User: A tyrosine on one strand of my target is ringed by the binder's hydrophobic side chains. The target is the CRISPR-associated endoribonuclease Cas2 from Thermoactinomycetaceae, and the design is a 68-residue minibinder.

Target: MYVVGVYDINVKRVAKVKKIFQRYMFWMQNSTFEGSLTQAQLRELKNALKLVTNPKEDHIIFYIIRNEDVVKKEVIGDHHQDPSNIL

Starting binder: NDEEEELRRIRRYLASRALAIFRLSRRNGLSKKEVRRMIREAVKAVRIKNIDIEPVFGYGDEEDEEEQ

A model of the two together, with the target as the first chain:
Amino acid sequence: MYVVGVYDINVKRVAKVKKIFQRYMFWMQNSTFEGSLTQAQLRELKNALKLVTNPKEDHIIFYIIRNEDVVKKEVIGDHHQDPSNIL
Amino acid sequence: NDEEEELRRIRRYLASRALAIFRLSRRNGLSKKEVRRMIREAVKAVRIKNIDIEPVFGYGDEEDEEEQ
Repeated sequence: MYVVGVYDINVKRVAKVKKIFQRYMFWMQNSTFEGSLTQAQLRELKNALKLVTNPKEDHIIFYIIRNEDVVKKEVIGDHHQDPSNIL
Repeated sequence: NDEEEELRRIRRYLASRALAIFRLSRRNGLSKKEVRRMIREAVKAVRIKNIDIEPVFGYGDEEDEEEQ
């Protein structure tokens, strides 16, 4: 799954946070990272960030972006209208 | 490639909205619920065919299952 991570972290912790994000994702600009992650990797990333951030003053959001176009189009165009059992 | 450019534009839009919402929260002392609501609204405003976007918050585990 493709993930966009955005954060706003106190400067005291931001260097650690950036290093953790860089294990999984690519720095884009500002406080934004992007990359392809599994659910397990996203969970690991969230857990690692919890250990070094303060939820009372730090902000983190992930956007999970799924492109279903390839999978859905092939399924719709392929099997559903298929030749096998029609009339 | 038009699809890649539209996805790139949407990713930049969502990132910009999140940063703006975080900035607004610092200025006005918004609750975490309010921040999450504003982010969910920004995601809903993105209407792109065949693309599913789900916000996952780094804190506040109680909102991980918001299906009623």

How do they fit together?

Reply: That tyrosine is the target's Tyr63. The binder pairs its own strand with the one carrying Tyr63 and lays two helices over the target's sheet. Every structure and every verdict on binding here is computed, with none measured. Each step mutates the binder and is compared with the baseline, the best design so far. Contact partners are target residues.

User: What does Phe22→Glu do in the first helix?

Reply: Phe22 rests against the target's Val6, Tyr7, Asp8, His59 and Ile61. Predicted affinity is far lower, and no reliable pose emerges. Glutamate probably suffers from bringing negative charge into a partly hydrophobic patch beside Asp8.

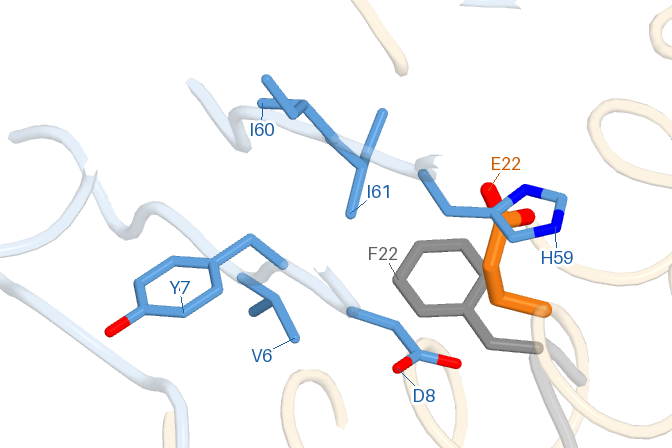
Phe22→Glu laid onto the earlier pose near Val6, Asp8 and Ile61, with the old side chain gray, the new one orange and target residues blue. The close-ups each come from a single predicted structure, whose polar contacts are dashed; the discussion ignores those that don't recur across predictions.

User: And Pro55→Arg, in the strand?

Reply: Pro55 only grazes Ile61, Phe62 and Tyr63. The mutation is predicted to be tolerated, with no gain, so the baseline stays. The pose shifts, and arginine packs on Ile64 and forms a backbone hydrogen bond with it, apparently an equivalent arrangement.

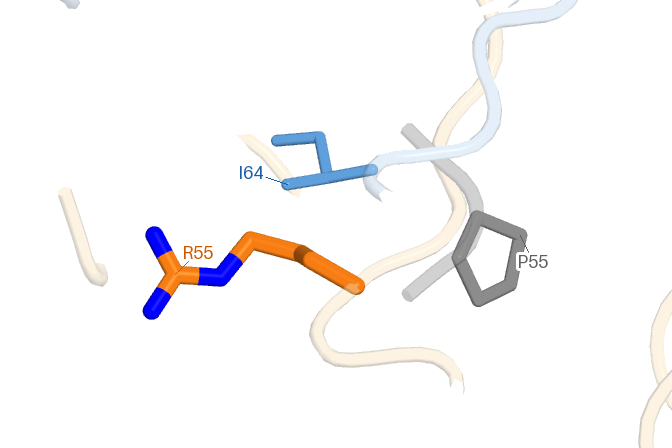
Pro55→Arg beside Ile64, with the old binder laid onto the new pose.

User: What about Ala15→Ser?

Reply: This first-helix alanine lightly brushes Val6, Thr32 and Tyr63. Serine comes out level in the prediction and is not kept. It sits against Thr32, presumably small enough to fit.

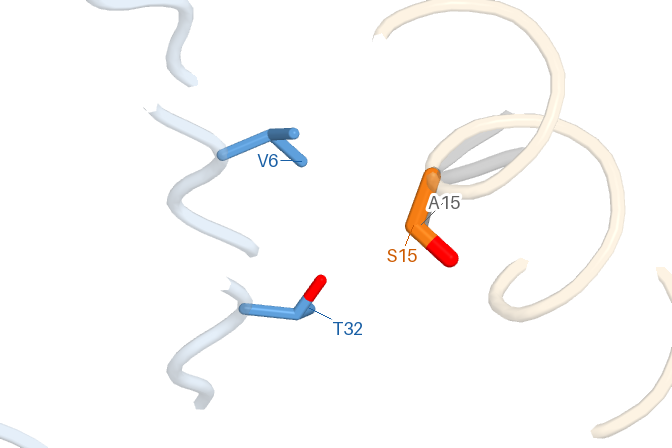
Ala15→Ser near Val6 and Thr32.

User: How do Arg11→Ser, Asn50→Leu and Val56→Ala fare together?

Reply: Arg11, in the first helix, contacts Tyr2, Val4 and Ile65 and forms a salt bridge with Glu34. Loop residue Asn50 hydrogen-bonds to Asp69 and Glu68's backbone. Val56, in the strand, touches Lys46 and Ile64 and pairs with Phe62's backbone. The trio is expected to hurt and is dropped. Ser11 touches Val4 and Met28, Leu50 skims Ile65, and Ala56 meets Phe62. The lost salt bridge and hydrogen bonds may explain it, but no single mutation can be blamed.

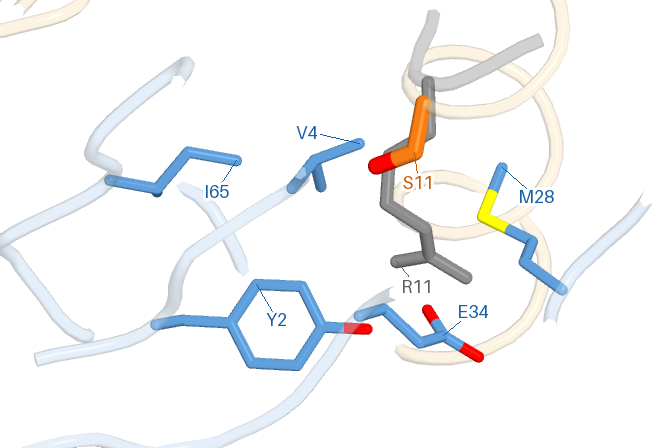
Arg11→Ser among Tyr2, Val4, Met28, Glu34 and Ile65.

User: What happens with Ile53→Leu?

Reply: Ile53 reaches from the strand onto Tyr63. By the model, the variant is much less likely to bind, and it has no dependable pose. Isoleucine branches next to the backbone, which suits strands, so both strand stability and fit may suffer.

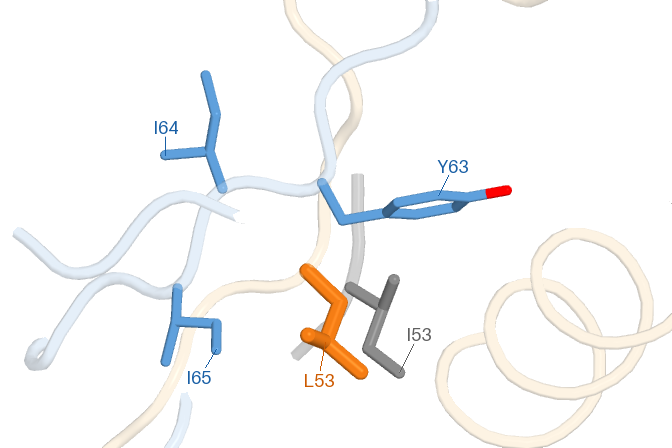
Ile53→Leu near Tyr63, Ile64 and Ile65.

User: And Phe22→Met?

Reply: This replaces the ring lying between Val6, His59 and Ile61. Predicted affinity is about the same, so phenylalanine stays. Methionine keeps all the contacts and adds Ile60, suggesting that this patch needs hydrophobic bulk more than an aromatic ring.

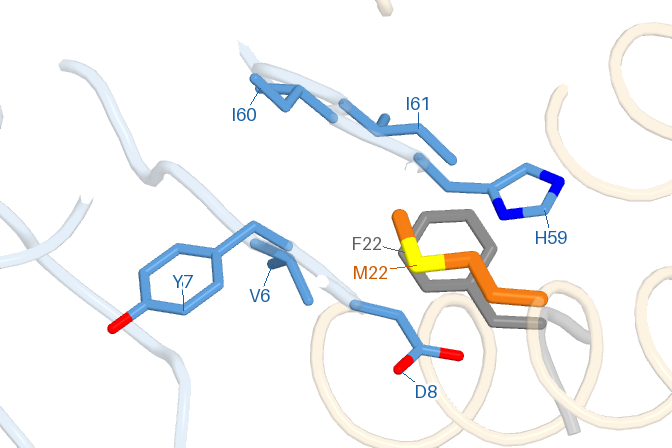
Phe22→Met among Val6, Asp8, His59, Ile60 and Ile61.

User: What about Asn50→Ser alone?

Reply: Asn50 holds the loop against Glu68 and Asp69. Serine is predicted to be severely damaging, leaving no trustworthy pose. It may be too short to reproduce asparagine's hydrogen bonding with Asp69.

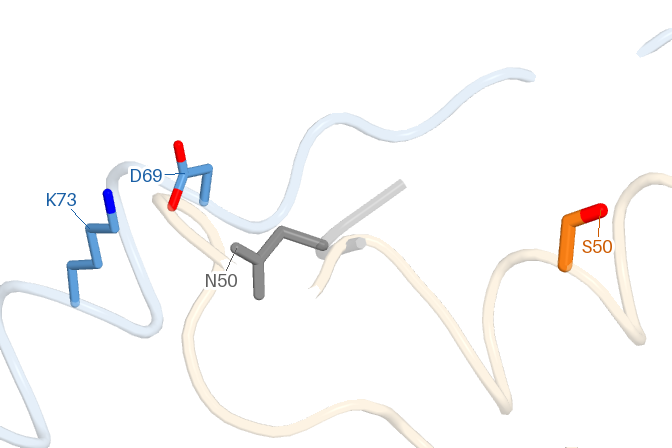
Asn50→Ser laid onto the earlier pose, near Asp69 and Lys73.

User: How does Val43→Met do?

Reply: Val43 meets Tyr63 from the second helix. The variant comes out even in the prediction, leaving the baseline unchanged. Methionine also leans on Tyr63, so there seems to be room for a longer hydrophobic chain.

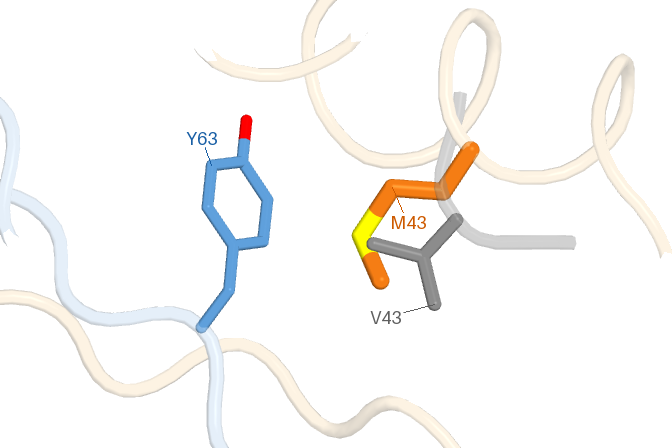
Val43→Met beside Tyr63.

User: And Glu3→Leu with Phe22→Trp and Pro55→Ala?

Reply: Glu3, in the first helix, lies near the similarly charged Asp69. Phe22 covers the Val6 patch, and Pro55 grazes the target's strand. Together they fall far behind in the prediction, without a credible pose. Tryptophan could be too large, though the other mutations may contribute.

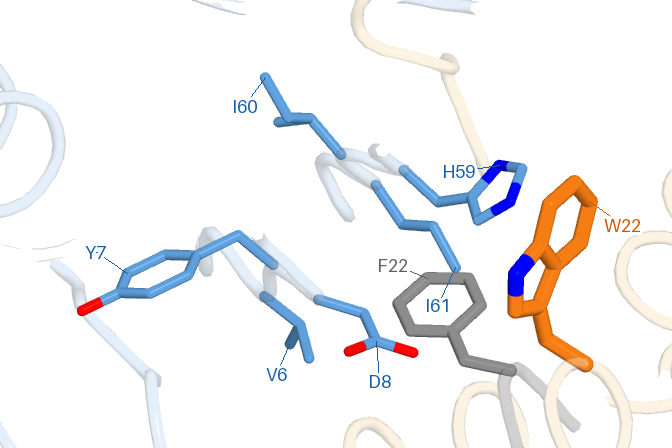
Phe22→Trp among Val6, Asp8, His59 and Ile61.

User: What does Leu7→Ile do?

Reply: Leu7, in the first helix, makes only glancing contact with Asn67. The swap is expected neither to help nor to hurt, and is not kept. Isoleucine has no lasting target contact, so this position looks peripheral.

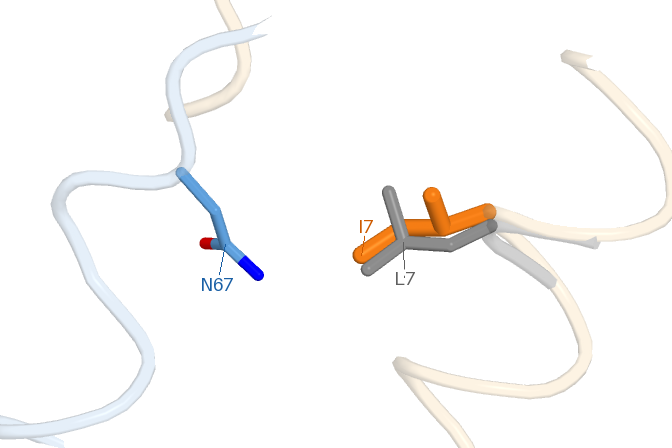
Leu7→Ile near Asn67.

User: What about Ser25→Ala, Gly58→Pro and Glu67→Asp together?

Reply: Ser25, in the first helix, brushes His59. Loop residue Gly58 makes a backbone hydrogen bond with Ile60, and Glu67, in the third helix, has no steady partner. Predicted affinity is higher, and this becomes the baseline. Pro58 trades the hydrogen bond for packing on Ile60 and Phe62, while Ala25 and Asp67 remain marginal. The binder's Phe22 also reaches Ile60, and its Glu54 gains a salt bridge with Arg66. Proline may stiffen the loop, but its share is not isolated.

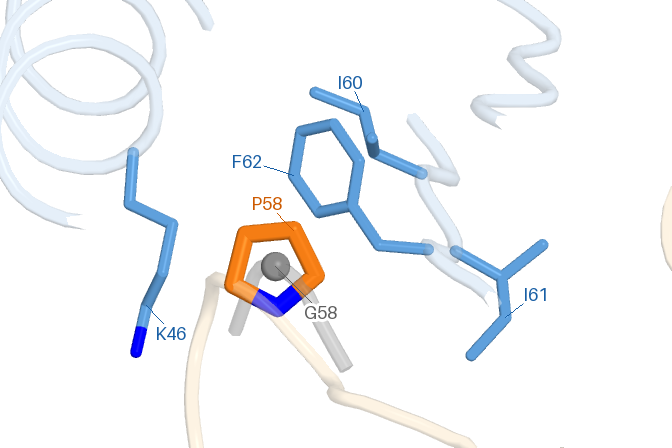
Gly58→Pro near Lys46, Ile60, Ile61 and Phe62.

User: And Leu14→Pro?

Reply: Leu14, in the first helix, packs against Tyr63 and hydrogen-bonds to it through its own backbone. Proline is expected to hurt badly. Both contacts survive, but the binder's Ala15, Ala18 and Phe22 lose touch with Thr32, Val6 and Ile60, respectively. Proline probably distorts the helix.

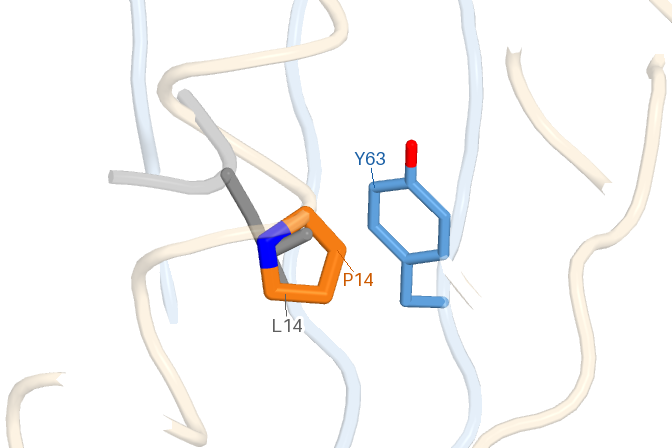
Leu14→Pro beside Tyr63.

User: How do Phe22→Tyr, Asn50→Lys and Pro55→Tyr fare?

Reply: Phe22 fills its patch, Asn50 holds Glu68 and Asp69, and Pro55 now rests on Tyr63. The model makes this combination far less likely to bind and finds no reliable pose. Losing asparagine is a plausible cause, given the serine result, but either tyrosine could also crowd the interface.

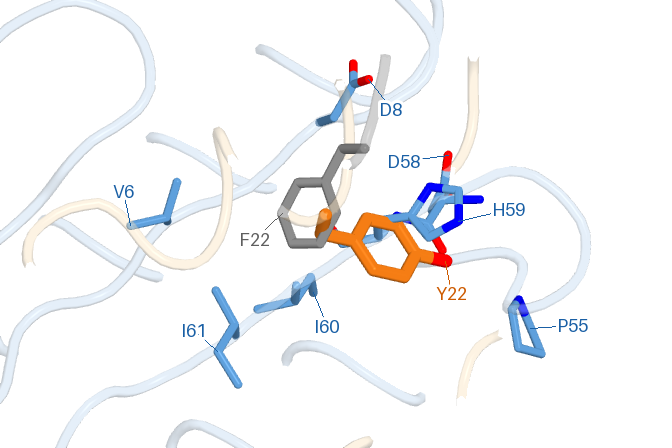
Phe22→Tyr laid onto the earlier pose, near Val6, Asp8, His59 and Ile61.

User: What about Arg11→Asp, Ile39→Leu and Ile53→Lys?

Reply: Arg11 pairs with Glu34, Ile39 in the second helix touches Ile61 and Tyr63, and Ile53 also meets Tyr63. The set is predicted to be highly damaging, with no convincing pose. Aspartate could repel Glu34, and lysine puts charge into a hydrophobic cluster, but their effects cannot be separated.

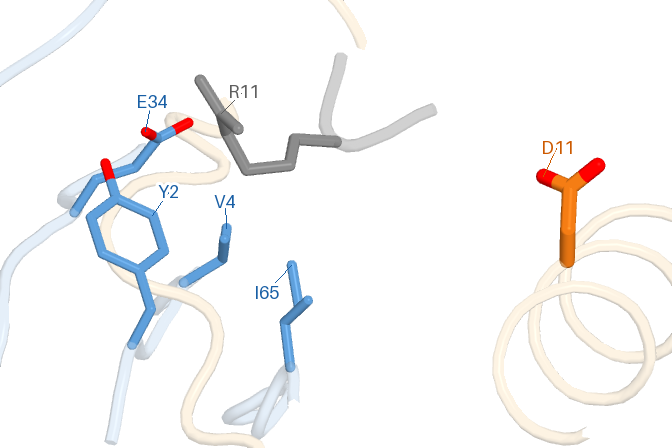
Arg11→Asp laid onto the earlier pose, near Tyr2, Val4, Glu34 and Ile65.

User: And Arg11→Lys?

Reply: Arginine lies across Tyr2, Val4 and Ile65 while pairing with Glu34. Lysine comes out ahead in the prediction and joins the baseline. It keeps the salt bridge, Val4 and Ile65, and exchanges Tyr2 for Met28. The binder's Ser16 gains a hydrogen bond to Gln29, and its Leu19 reaches Ser31. The slimmer positive side chain may let the helix settle closer.

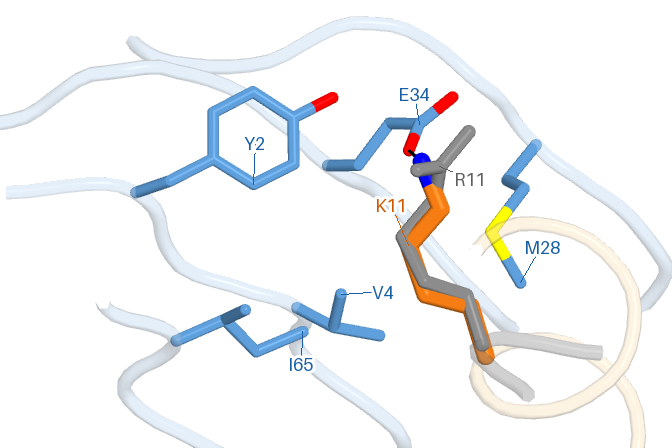
Arg11→Lys among Tyr2, Val4, Met28, Glu34 and Ile65.

User: What does Lys32→Arg do?

Reply: Lys32, in the second helix, hydrogen-bonds to the backbone of the target's Pro55. Arginine is predicted to be tolerated, without benefit, so lysine stays. It makes the same bond, and either donor seems adequate.

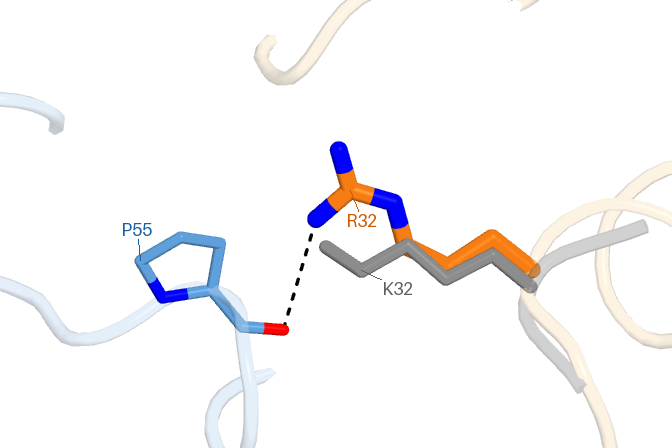
Lys32→Arg beside the target's Pro55.

User: And Glu66→Asp?

Reply: Glu66, in the third helix, has no stable target contact. Predicted affinity is essentially unchanged, and the baseline stands. Aspartate also lacks a partner, which likely explains the result. Elsewhere, the binder's Lys32 gains packing on the target's Pro55, while its Tyr59 loses Lys50.

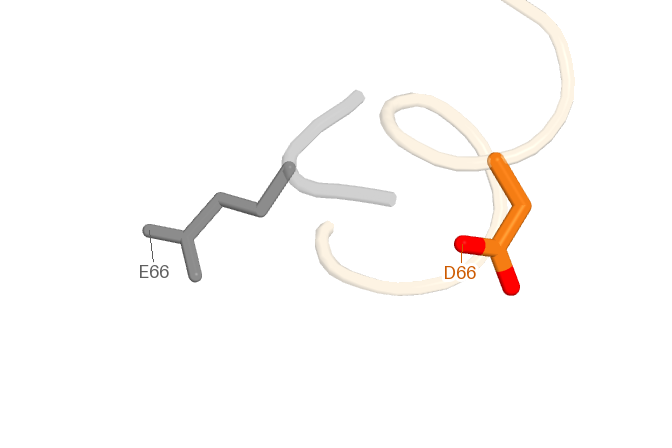
Glu66→Asp, with the old binder laid onto the new pose and no target residue close enough to draw.

User: Which design is best overall?

Reply: The one carrying Arg11→Lys, Ser25→Ala, Gly58→Pro and Glu67→Asp. Its predicted affinity is far higher than the starting design's, and its interface is modelled with confidence.

Final binder: NDEEEELRRIKRYLASRALAIFRLARRNGLSKKEVRRMIREAVKAVRIKNIDIEPVFPYGDEEDEEDQ

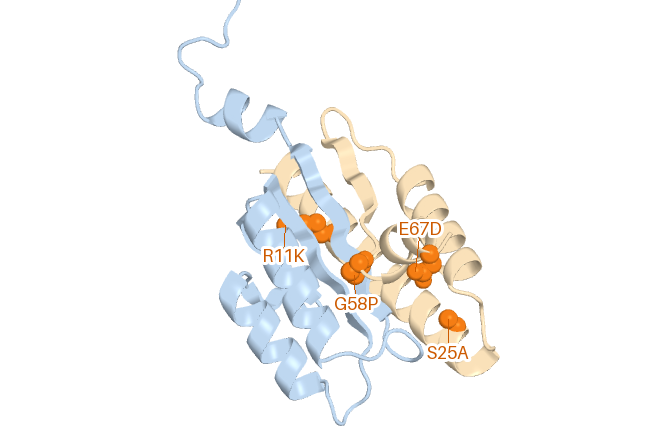
The final complex, with the target pale blue, the binder pale orange and the side chains that differ from the start as orange spheres.

User: What does this target want from a binder?

Reply: The predictions favor a strand paired with the target's Phe62, Ile64 and Arg66, and hydrophobic cover for Tyr63 from binder positions 14, 39, 43 and 53, with isoleucine at 53. They favor phenylalanine or methionine at 22, over Val6 and Ile61. Around that core, they prefer asparagine at 50 for Asp69 and lysine at 11 for Glu34. Proline at 58 packs on Ile60 and Phe62, though its support comes only from a combined step. They disfavor glutamate at 22, serine at 50, even a change as small as leucine at 53, and proline at 14, within the helix that lies across the target's sheet.